The starting design is a 72-residue helical minibinder that rests its second and third helices against the helices of its target, cytochrome C. Every structure and binding effect described here is computed, not measured.

Target sequence: MMNQTGDSRISLGLGPEQKQHQLANMRSHLKAVQSIIGLISAEQFDEASKVAHNQLGLTPEMEQMCNMFTNDDFKSLGLAFHQSADDLGEVLKSKNLNHSLKALHTTMNYCISCHATFRQ

Starting binder: SVDDELEKARSRFFENLDVLENGSPKEALKFYAKYLSELFELAGPEDDEEVAEERMEEAQEVLSSLASILKQ

Here is the predicted structure of the unmutated complex.
């Protein structure tokens, strides 16, 4: 495992292959959030809803991925994040910009909180 | 180079930051979506682990900035 570089965040203790897989997974999540932001800005609410549910929602696969980690706080944040993405997907169907931005803010805060606390 | 293009994208984004803070949330989303898109287009899948971590941290800082604007 690569050395921590003075980072005060909590290490998840992943080996090199697990760390690489997790970084790719986090990049995928960030790309989905970026896509949702862009789609909302273009008023493509139905497409944003599909991205939220399909790419970020709490699918059985996402639940399994979260449950592979041993840190309980990290697992809880991950599950809450994916659940919030399903909530966002439902709100986006309303095509209400203000409600959608509040739901997006909630989902983004889970990204931010997890990244502020943990590292891979 | 990728680093030069990323610095150009960063400069364009920060030139608009004052306008974003005084503009509508929808306008802010447009500028943030553009910068995040440029960040991911230029930072390809061939980045080594250290570069990938730096790109993820930069993206998170951008998201934190957007979250602050959306809170208003």
């Amino acid at each position: 495992m690569m050395n921590q570089t003075g980072d005060s965040r909590i290490s998840l203790g992943l080996g090199p292959e697990q760390k690489q897989h997790q970084l790719a997974n986090m990049r995928s999540h960030l790309k989905a959030v970026q896509s949702i932001i862009g789609l909302i800005s273009a008023e493509q609410f139905d497409e944003a809803s599909k991205v939220a549910h399909n790419q970020l929602g709490l699918t059985p696969e996402m639940e399994q991925m979260c449950n592979m980690f041993t840190n309980d706080d990290f697992k809880s944040l991950g599950l809450a994040f994916h659940q919030s993405a399903d909530d966002l997907g439902e709100v986006l169907k309303s095509k209400n910009l203000n409600h959608s931005l509040k739901a997006l803010h909630t989902t983004m805060n889970y990204c931010i909180s997890c990244h502020a606390t943990f590292r891979q | 180079s990728v680093d030069d293009e990323l610095e150009k994208a960063r400069s364009r984004f920060f030139e608009n930051l004052d306008v974003l803070e005084n503009g509508s949330p929808k306008e802010a989303l447009k500028f943030y979506a553009k910068y995040l898109s440029e960040l991911f287009e230029l930072a390809g899948p061939e980045d080594d682990e250290e570069v990938a971590e730096e790109r993820m941290e930069e993206a998170q800082e951008v998201l934190s900035s957007l979250a602050s604007i959306l809170k208003q």

From the binder's second helix, Leu29 nestles among target Ile37, Ile40, Ser41 and Leu101, with Ala33, Leu36 and Phe40 continuing the row. From the third, Met56, Leu63, Leu66 and Leu70 cover a largely nonpolar strip running from target Met26 to Leu101. Salt bridges at the edges reach target Arg9, Lys19 and Glu43. Each step mutates the best binder so far, called the baseline.

Problem: Relative to the starting design, is the Leu36Met and Glu53Asp variant predicted to bind more tightly or more loosely?

Solution: More loosely. Leu36 originally touches target Gln34, while Glu53 pairs with target Lys19 and rests on Leu23. A shorter aspartate may struggle to reach these partners, but the variant has no reliable pose to check. The baseline stays.

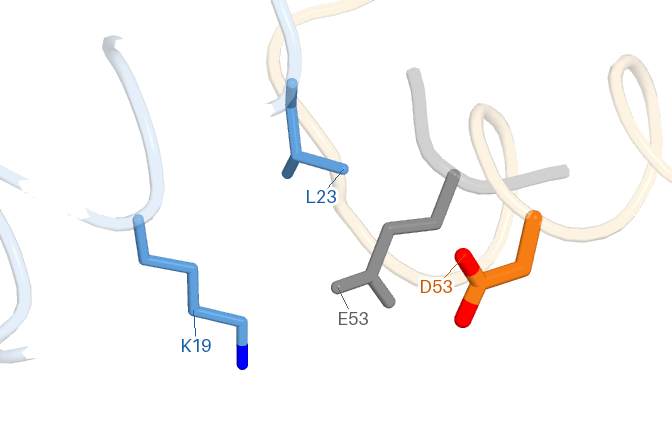
Glu53Asp near target Lys19 and Leu23, with the old side chain gray, the new one orange and target residues blue. Throughout, dashed lines are the polar contacts of just the one model drawn; the text counts only contacts that most of the models share.

Problem: Do Gln60Tyr and Lys71Asp weaken the modelled interaction?

Solution: No, it tightens greatly, and both mutations enter the baseline. Gln60 meets only target His115, whereas tyrosine also reaches Leu30 and Cys111, so its broad ring probably covers this partly nonpolar surface better. Asp71 settles against target His105, which lysine only grazed. Either mutation could supply the gain.

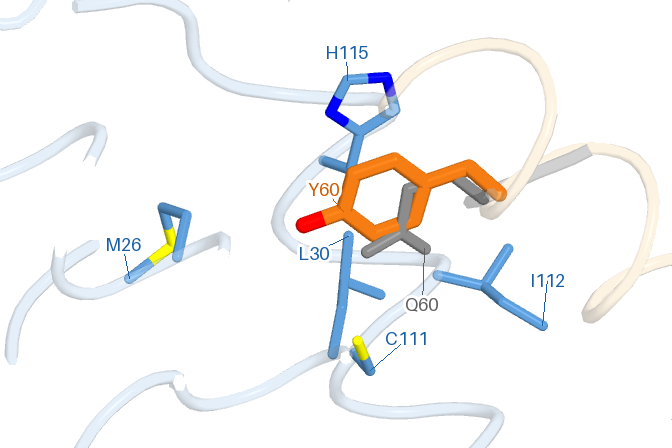
Gln60Tyr among target Met26, Leu30, Cys111, Ile112 and His115.

Problem: Would I regret ordering Ala33Leu with Arg55Tyr?

Solution: Probably, since predicted binding gets much worse. Ala33 sits against target Ile37, and Arg55 has no lasting partner on the target. Leucine may be too bulky for the alanine's place, though the variant cannot be positioned with confidence.

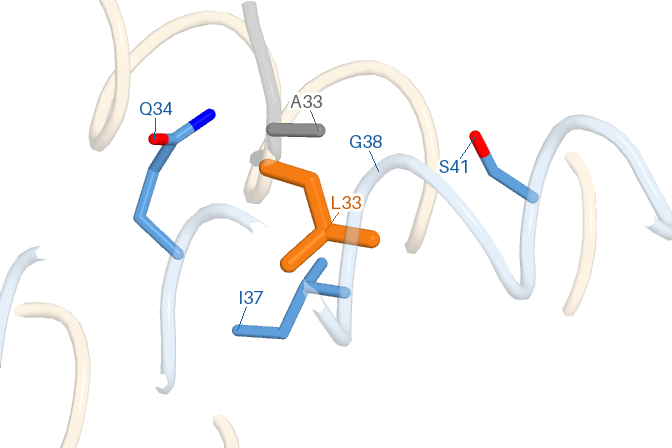
Ala33Leu overlaid on the earlier pose, near target Gln34, Ile37 and Gly38.

Problem: Is the Glu49Tyr and Met56Val variant tighter or looser than the baseline?

Solution: Far looser, by prediction. In the baseline, Glu49 hydrogen-bonds to target Gln20, and Met56 lies across target Met26, Arg27 and Leu30. Short, branched valine is unlikely to span that surface and suits helices less well, but no dependable pose shows which mutation matters.

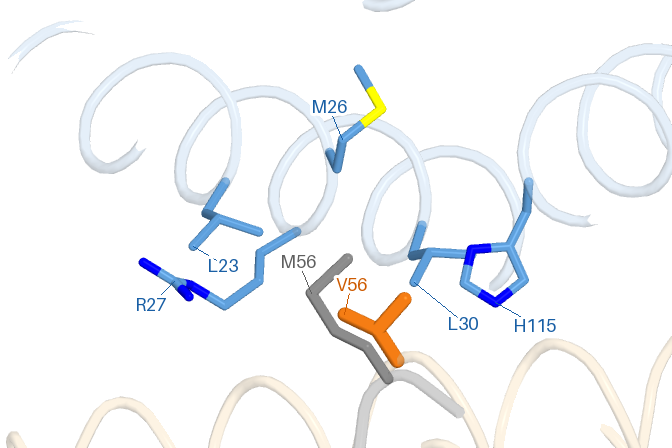
Met56Val overlaid on the earlier pose, near target Met26, Arg27 and Leu30.

Problem: Do Leu42Ile and Arg55Tyr weaken the interaction?

Solution: No, it is predicted to tighten, and both are carried forward. Tyr55 lies against target Arg27 and Leu30, while position 42 has no steady target contact before or after. Target Arg27 also gains a backbone hydrogen bond from binder Gly44 and a salt bridge with binder Asp47. Exchanging a positive charge for a ring plausibly makes that arginine more welcome, although an indirect contribution from Ile42 remains possible.

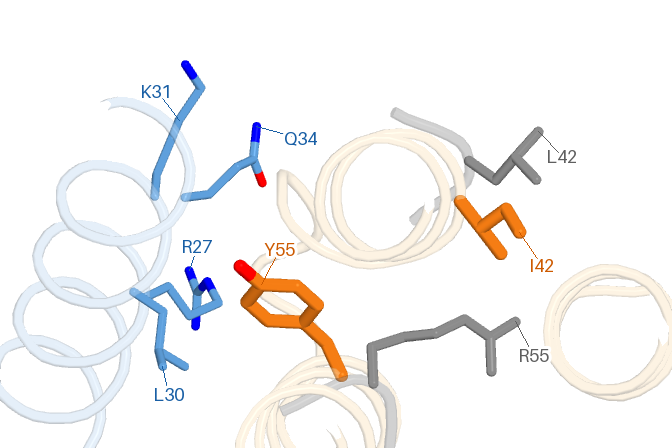
Arg55Tyr and Leu42Ile, with target Arg27, Leu30, Lys31 and Gln34.

Problem: Is Ala33Leu with Glu46Val an order I'd regret?

Solution: Probably, as computed binding falls steeply. Leucine again replaces the small residue facing target Ile37. Glu46 bonds to target Arg27 through a backbone hydrogen bond, which valine need not break. Without a trustworthy pose, crowding at position 33 is only a suspicion.

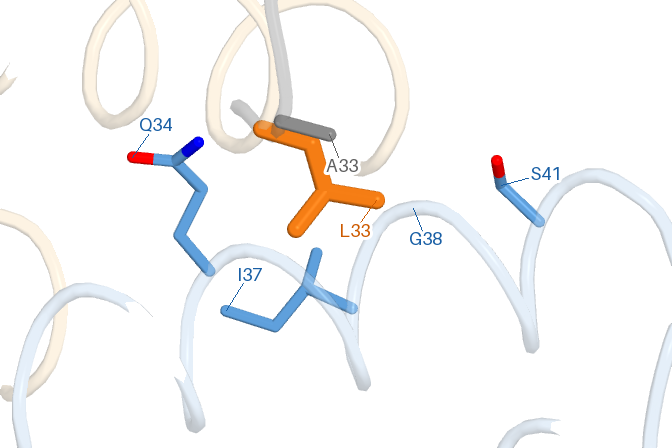
Ala33Leu superimposed on the earlier pose, beside target Ile37, Gly38 and Ser41.

Problem: Do Leu29Val and Ala33Leu give a tighter or a looser binder?

Solution: A much looser one in the prediction, with no convincing bound arrangement. Leu29 and Ala33 both touch target Ile37 in the baseline. Shrinking one while enlarging the other apparently fails to balance out, perhaps because the added bulk lands a helical turn from the vacated space.

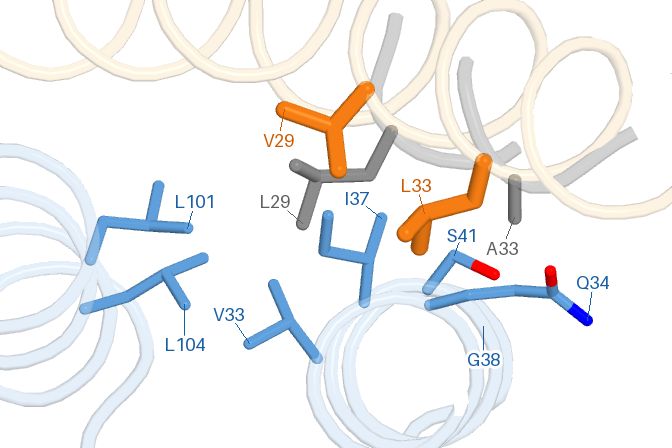
Leu29Val and Ala33Leu overlaid on the earlier pose, near target Gln34, Ile37, Ser41 and Leu101.

Problem: Does Ala33Leu with Phe40Glu weaken the interaction?

Solution: Yes, the predicted loss is large. Leu33 meets target Gln34 and Gly38 instead of Ile37. Glu40 keeps phenylalanine's contact with target Lys31, adding a salt bridge there and a hydrogen bond to Gln34. However, binder Asp47 and Ala52 lose hold of target Arg27, suggesting that the new contacts come with a poorer overall fit.

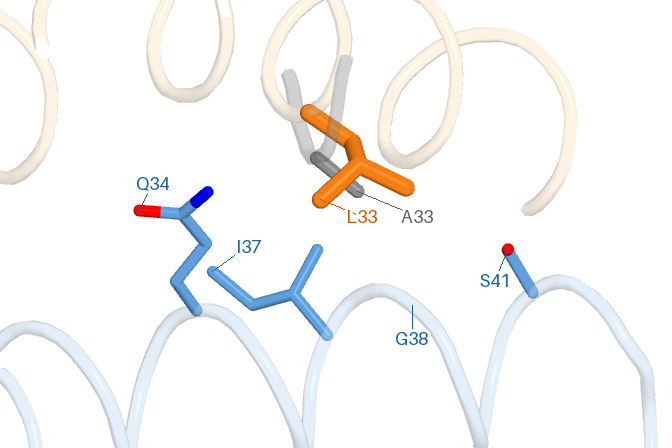
Ala33Leu with target Gln34, Ile37, Gly38 and Ser41.

Problem: Binding-wise, would I regret Leu29Val with Phe40Glu?

Solution: Probably, because binding is expected to worsen. Val29 retains target Ser41 and Leu101 but no longer reaches Ile37 or Ile40, while Glu40 again pairs with target Lys31. Each mutation fares worse still when partnered with Ala33Leu, which suggests that Ala33Leu is the most damaging of the three.

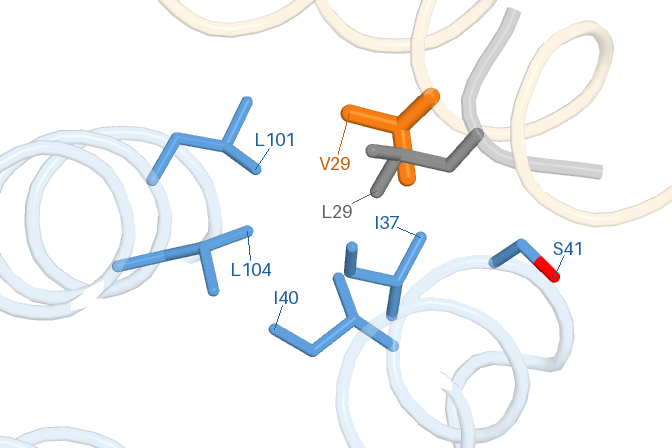
Leu29Val with target Ile37, Ile40, Ser41 and Leu101.

Problem: Against the baseline, is the Tyr55Lys and Tyr60Leu variant tighter or looser?

Solution: Much looser, as modelled. Lys55 replaces the ring lying on target Arg27 and Leu30 with a positive charge close to that arginine. Leu60 keeps target Cys111 and His115 but gives up Met26 and Leu30. Charge repulsion and reduced coverage may both contribute.

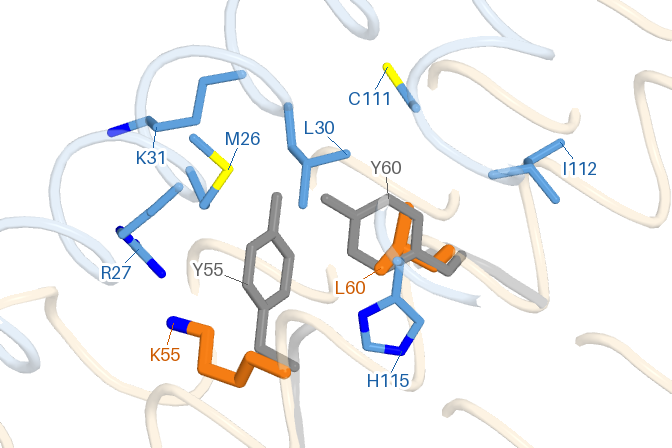
Tyr60Leu and Tyr55Lys, with target Met26, Arg27, Leu30, Cys111 and His115.

Problem: Do Phe40Arg and Glu53Asn weaken the interaction?

Solution: Yes, the computed interaction weakens. Arg40 still touches target Lys31 and adds a hydrogen bond to Gln34, but neutral Asn53 loses the salt bridge to target Lys19. Binder Gly44 and Asp47 also release target Arg27. The new bond seems insufficient to repay these losses.

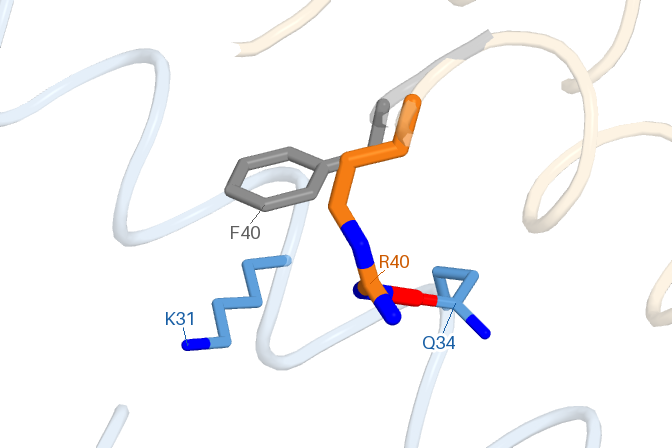
Phe40Arg beside target Lys31 and Gln34.

Problem: Would ordering Lys30Tyr with Leu36Asn be cause for regret?

Solution: Probably, for predicted binding drops sharply. In the baseline, Lys30 only brushes target Ser41, and Leu36 leans on target Gln34. Asparagine offers less nonpolar surface and is a poorer helix former than leucine, but the variant's placement is too uncertain to reveal the cause.

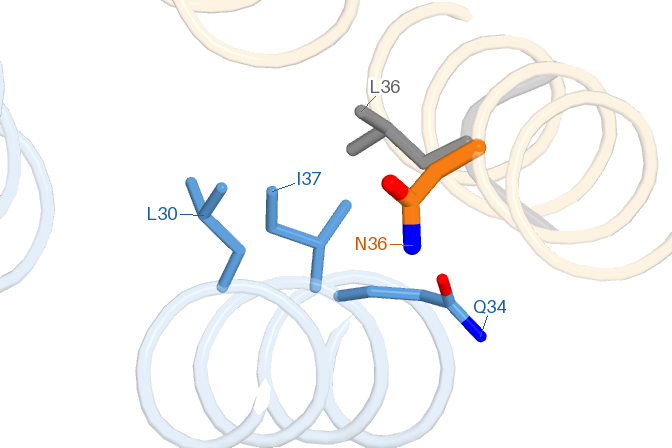
Leu36Asn overlaid on the earlier pose, near target Leu30, Gln34 and Ile37.

Problem: Is binding tighter or looser with Phe40Asn and Tyr55His?

Solution: It is predicted to be far looser. Asn40 merely skims target Lys31, where phenylalanine rested, and His55 fails to keep tyrosine's contacts with target Arg27 and Leu30. Binder Asp47 loses its salt bridge too. A smaller, more polar ring appears to be a poor substitute at position 55, though the two effects cannot be separated.

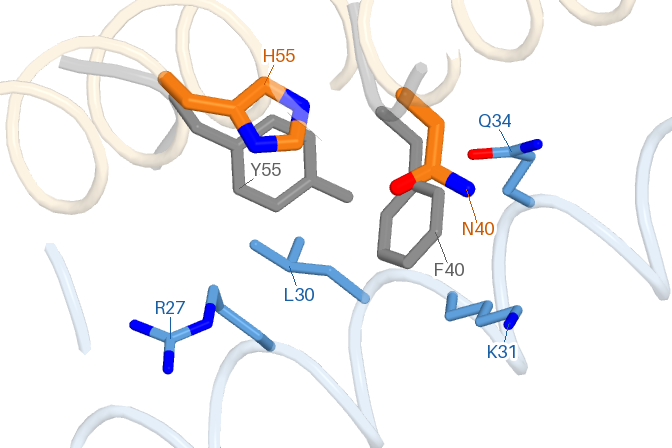
Tyr55His and Phe40Asn, with target Arg27, Leu30, Lys31 and Gln34.

Problem: Do Phe40Met and Leu70Val weaken the modelled interaction?

Solution: Yes, greatly. Met40 preserves contact with target Lys31 and adds Leu30. Leu70 spans target Leu101, Leu104 and His105, but valine reaches only Leu101. Both replacements are hydrophobic, so length and shape probably matter here as well as greasiness.

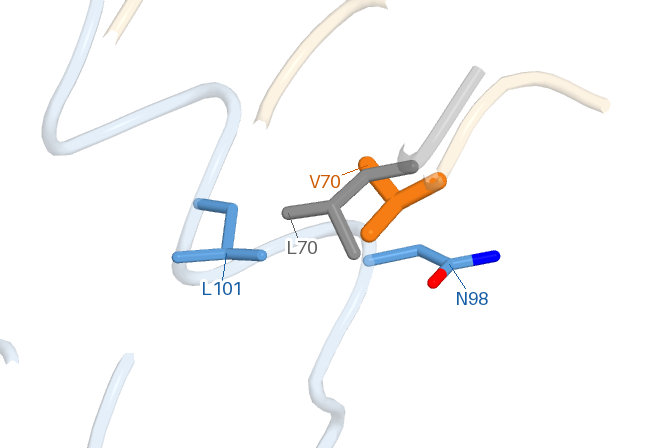
Leu70Val near target Asn98 and Leu101, with the old binder overlaid on the new pose.

Problem: Would I be sorry to have ordered Leu29Ala with Phe40Ser?

Solution: Probably, as expected binding is much poorer. Ala29 hardly reaches target Ile37 and Ser41 and loses Ile40 and Leu101. Ser40 has only glancing contact with target Lys31 and Gln34. Trimming both large side chains likely leaves the binder's second helix poorly supported at either end.

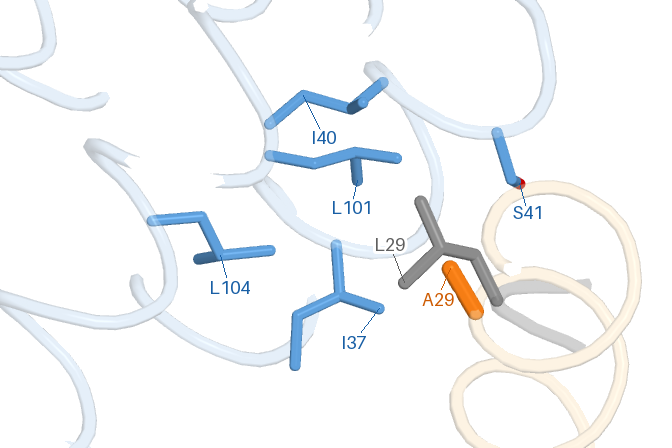
Leu29Ala with target Ile37, Ile40, Ser41 and Leu101.

Problem: Do Ala52Ile and Met56Ala make the binder tighter or looser?

Solution: Far looser, according to the prediction. Ile52 touches target Arg27 just as alanine did, finding no new partner. Met56 spreads over target Leu23, Met26, Arg27 and Leu30, whereas Ala56 scarcely reaches Leu30. Together with the earlier valine variant, this suggests that position 56 needs a long side chain.

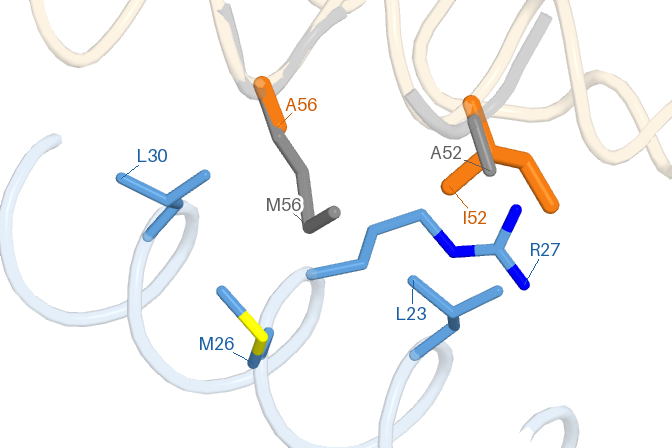
Met56Ala and Ala52Ile, with target Leu23, Met26, Arg27 and Leu30.

Problem: Does Gly44Gln with Tyr60Asn weaken the interaction?

Solution: Yes, by a wide predicted margin. Asparagine is probably too small to replace a ring spanning target Met26, Leu30, Cys111 and His115. Losing Gly44 might also reshape the loop whose backbone bonds to target Arg27. No reliable pose is available to test either idea.

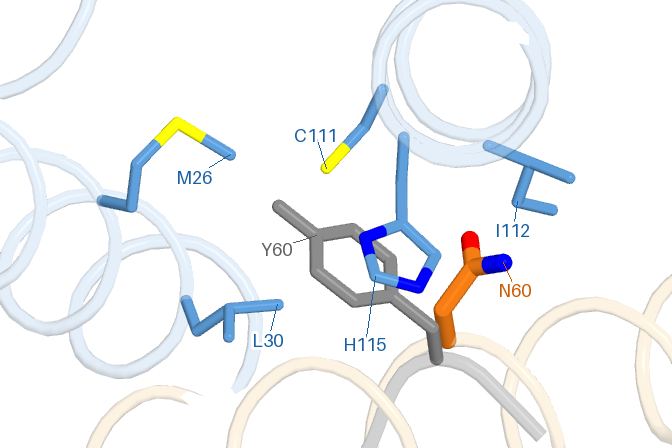
Tyr60Asn overlaid on the earlier pose, near target Met26, Leu30, Cys111 and His115.

Problem: Is Glu49Ser with Leu63Phe something I'd regret ordering?

Solution: Probably, since computed binding gets worse. Phe63 keeps leucine's contacts with target Val33, Met108 and Ile112 and adds Leu30 and Cys111. Yet binder Tyr60 loses target Met26, and Ser49 gives up the salt bridge to target Lys19. The lost charge pair, or crowding between the rings, may outweigh the extra packing.

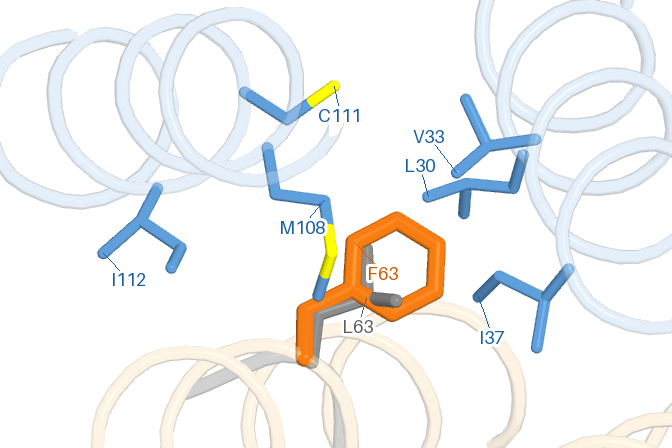
Leu63Phe among target Leu30, Val33, Met108, Cys111 and Ile112.

The best design overall is the baseline reached in the fifth step. It carries Leu42Ile, Arg55Tyr, Gln60Tyr and Lys71Asp, has a confidently modelled interface, and is predicted to bind far better than the start.

Final binder: SVDDELEKARSRFFENLDVLENGSPKEALKFYAKYLSELFEIAGPEDDEEVAEEYMEEAYEVLSSLASILDQ

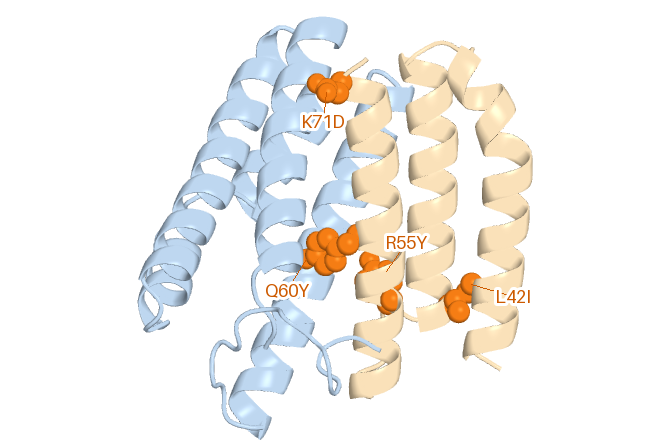
The final complex, with the target pale blue, the binder pale orange and side chains that differ from the start as orange spheres.

Because the mutations come in pairs, preferences at single positions are inferences. The predictions favor a binder that covers the surface around target Leu30 with large side chains: tyrosines at 55 and 60, and a long, flexible methionine at 56. They also favor keeping binder Leu29 and Leu70 against target Leu101, with Leu36, Phe40 and Leu63 filling out the interface and a small Ala33 facing target Ile37.

At the rim, the favored binder offers Glu49 and Glu53 to target Lys19, its loop backbone and Asp47 to target Arg27, and Asp71 to target His105. The predictions argue against bulk at binder position 33, positive charge at 55, and shorter side chains at 29, 56, 60 or 70. They also discourage gaining a local contact at the expense of those already made around target Arg27 and Lys19.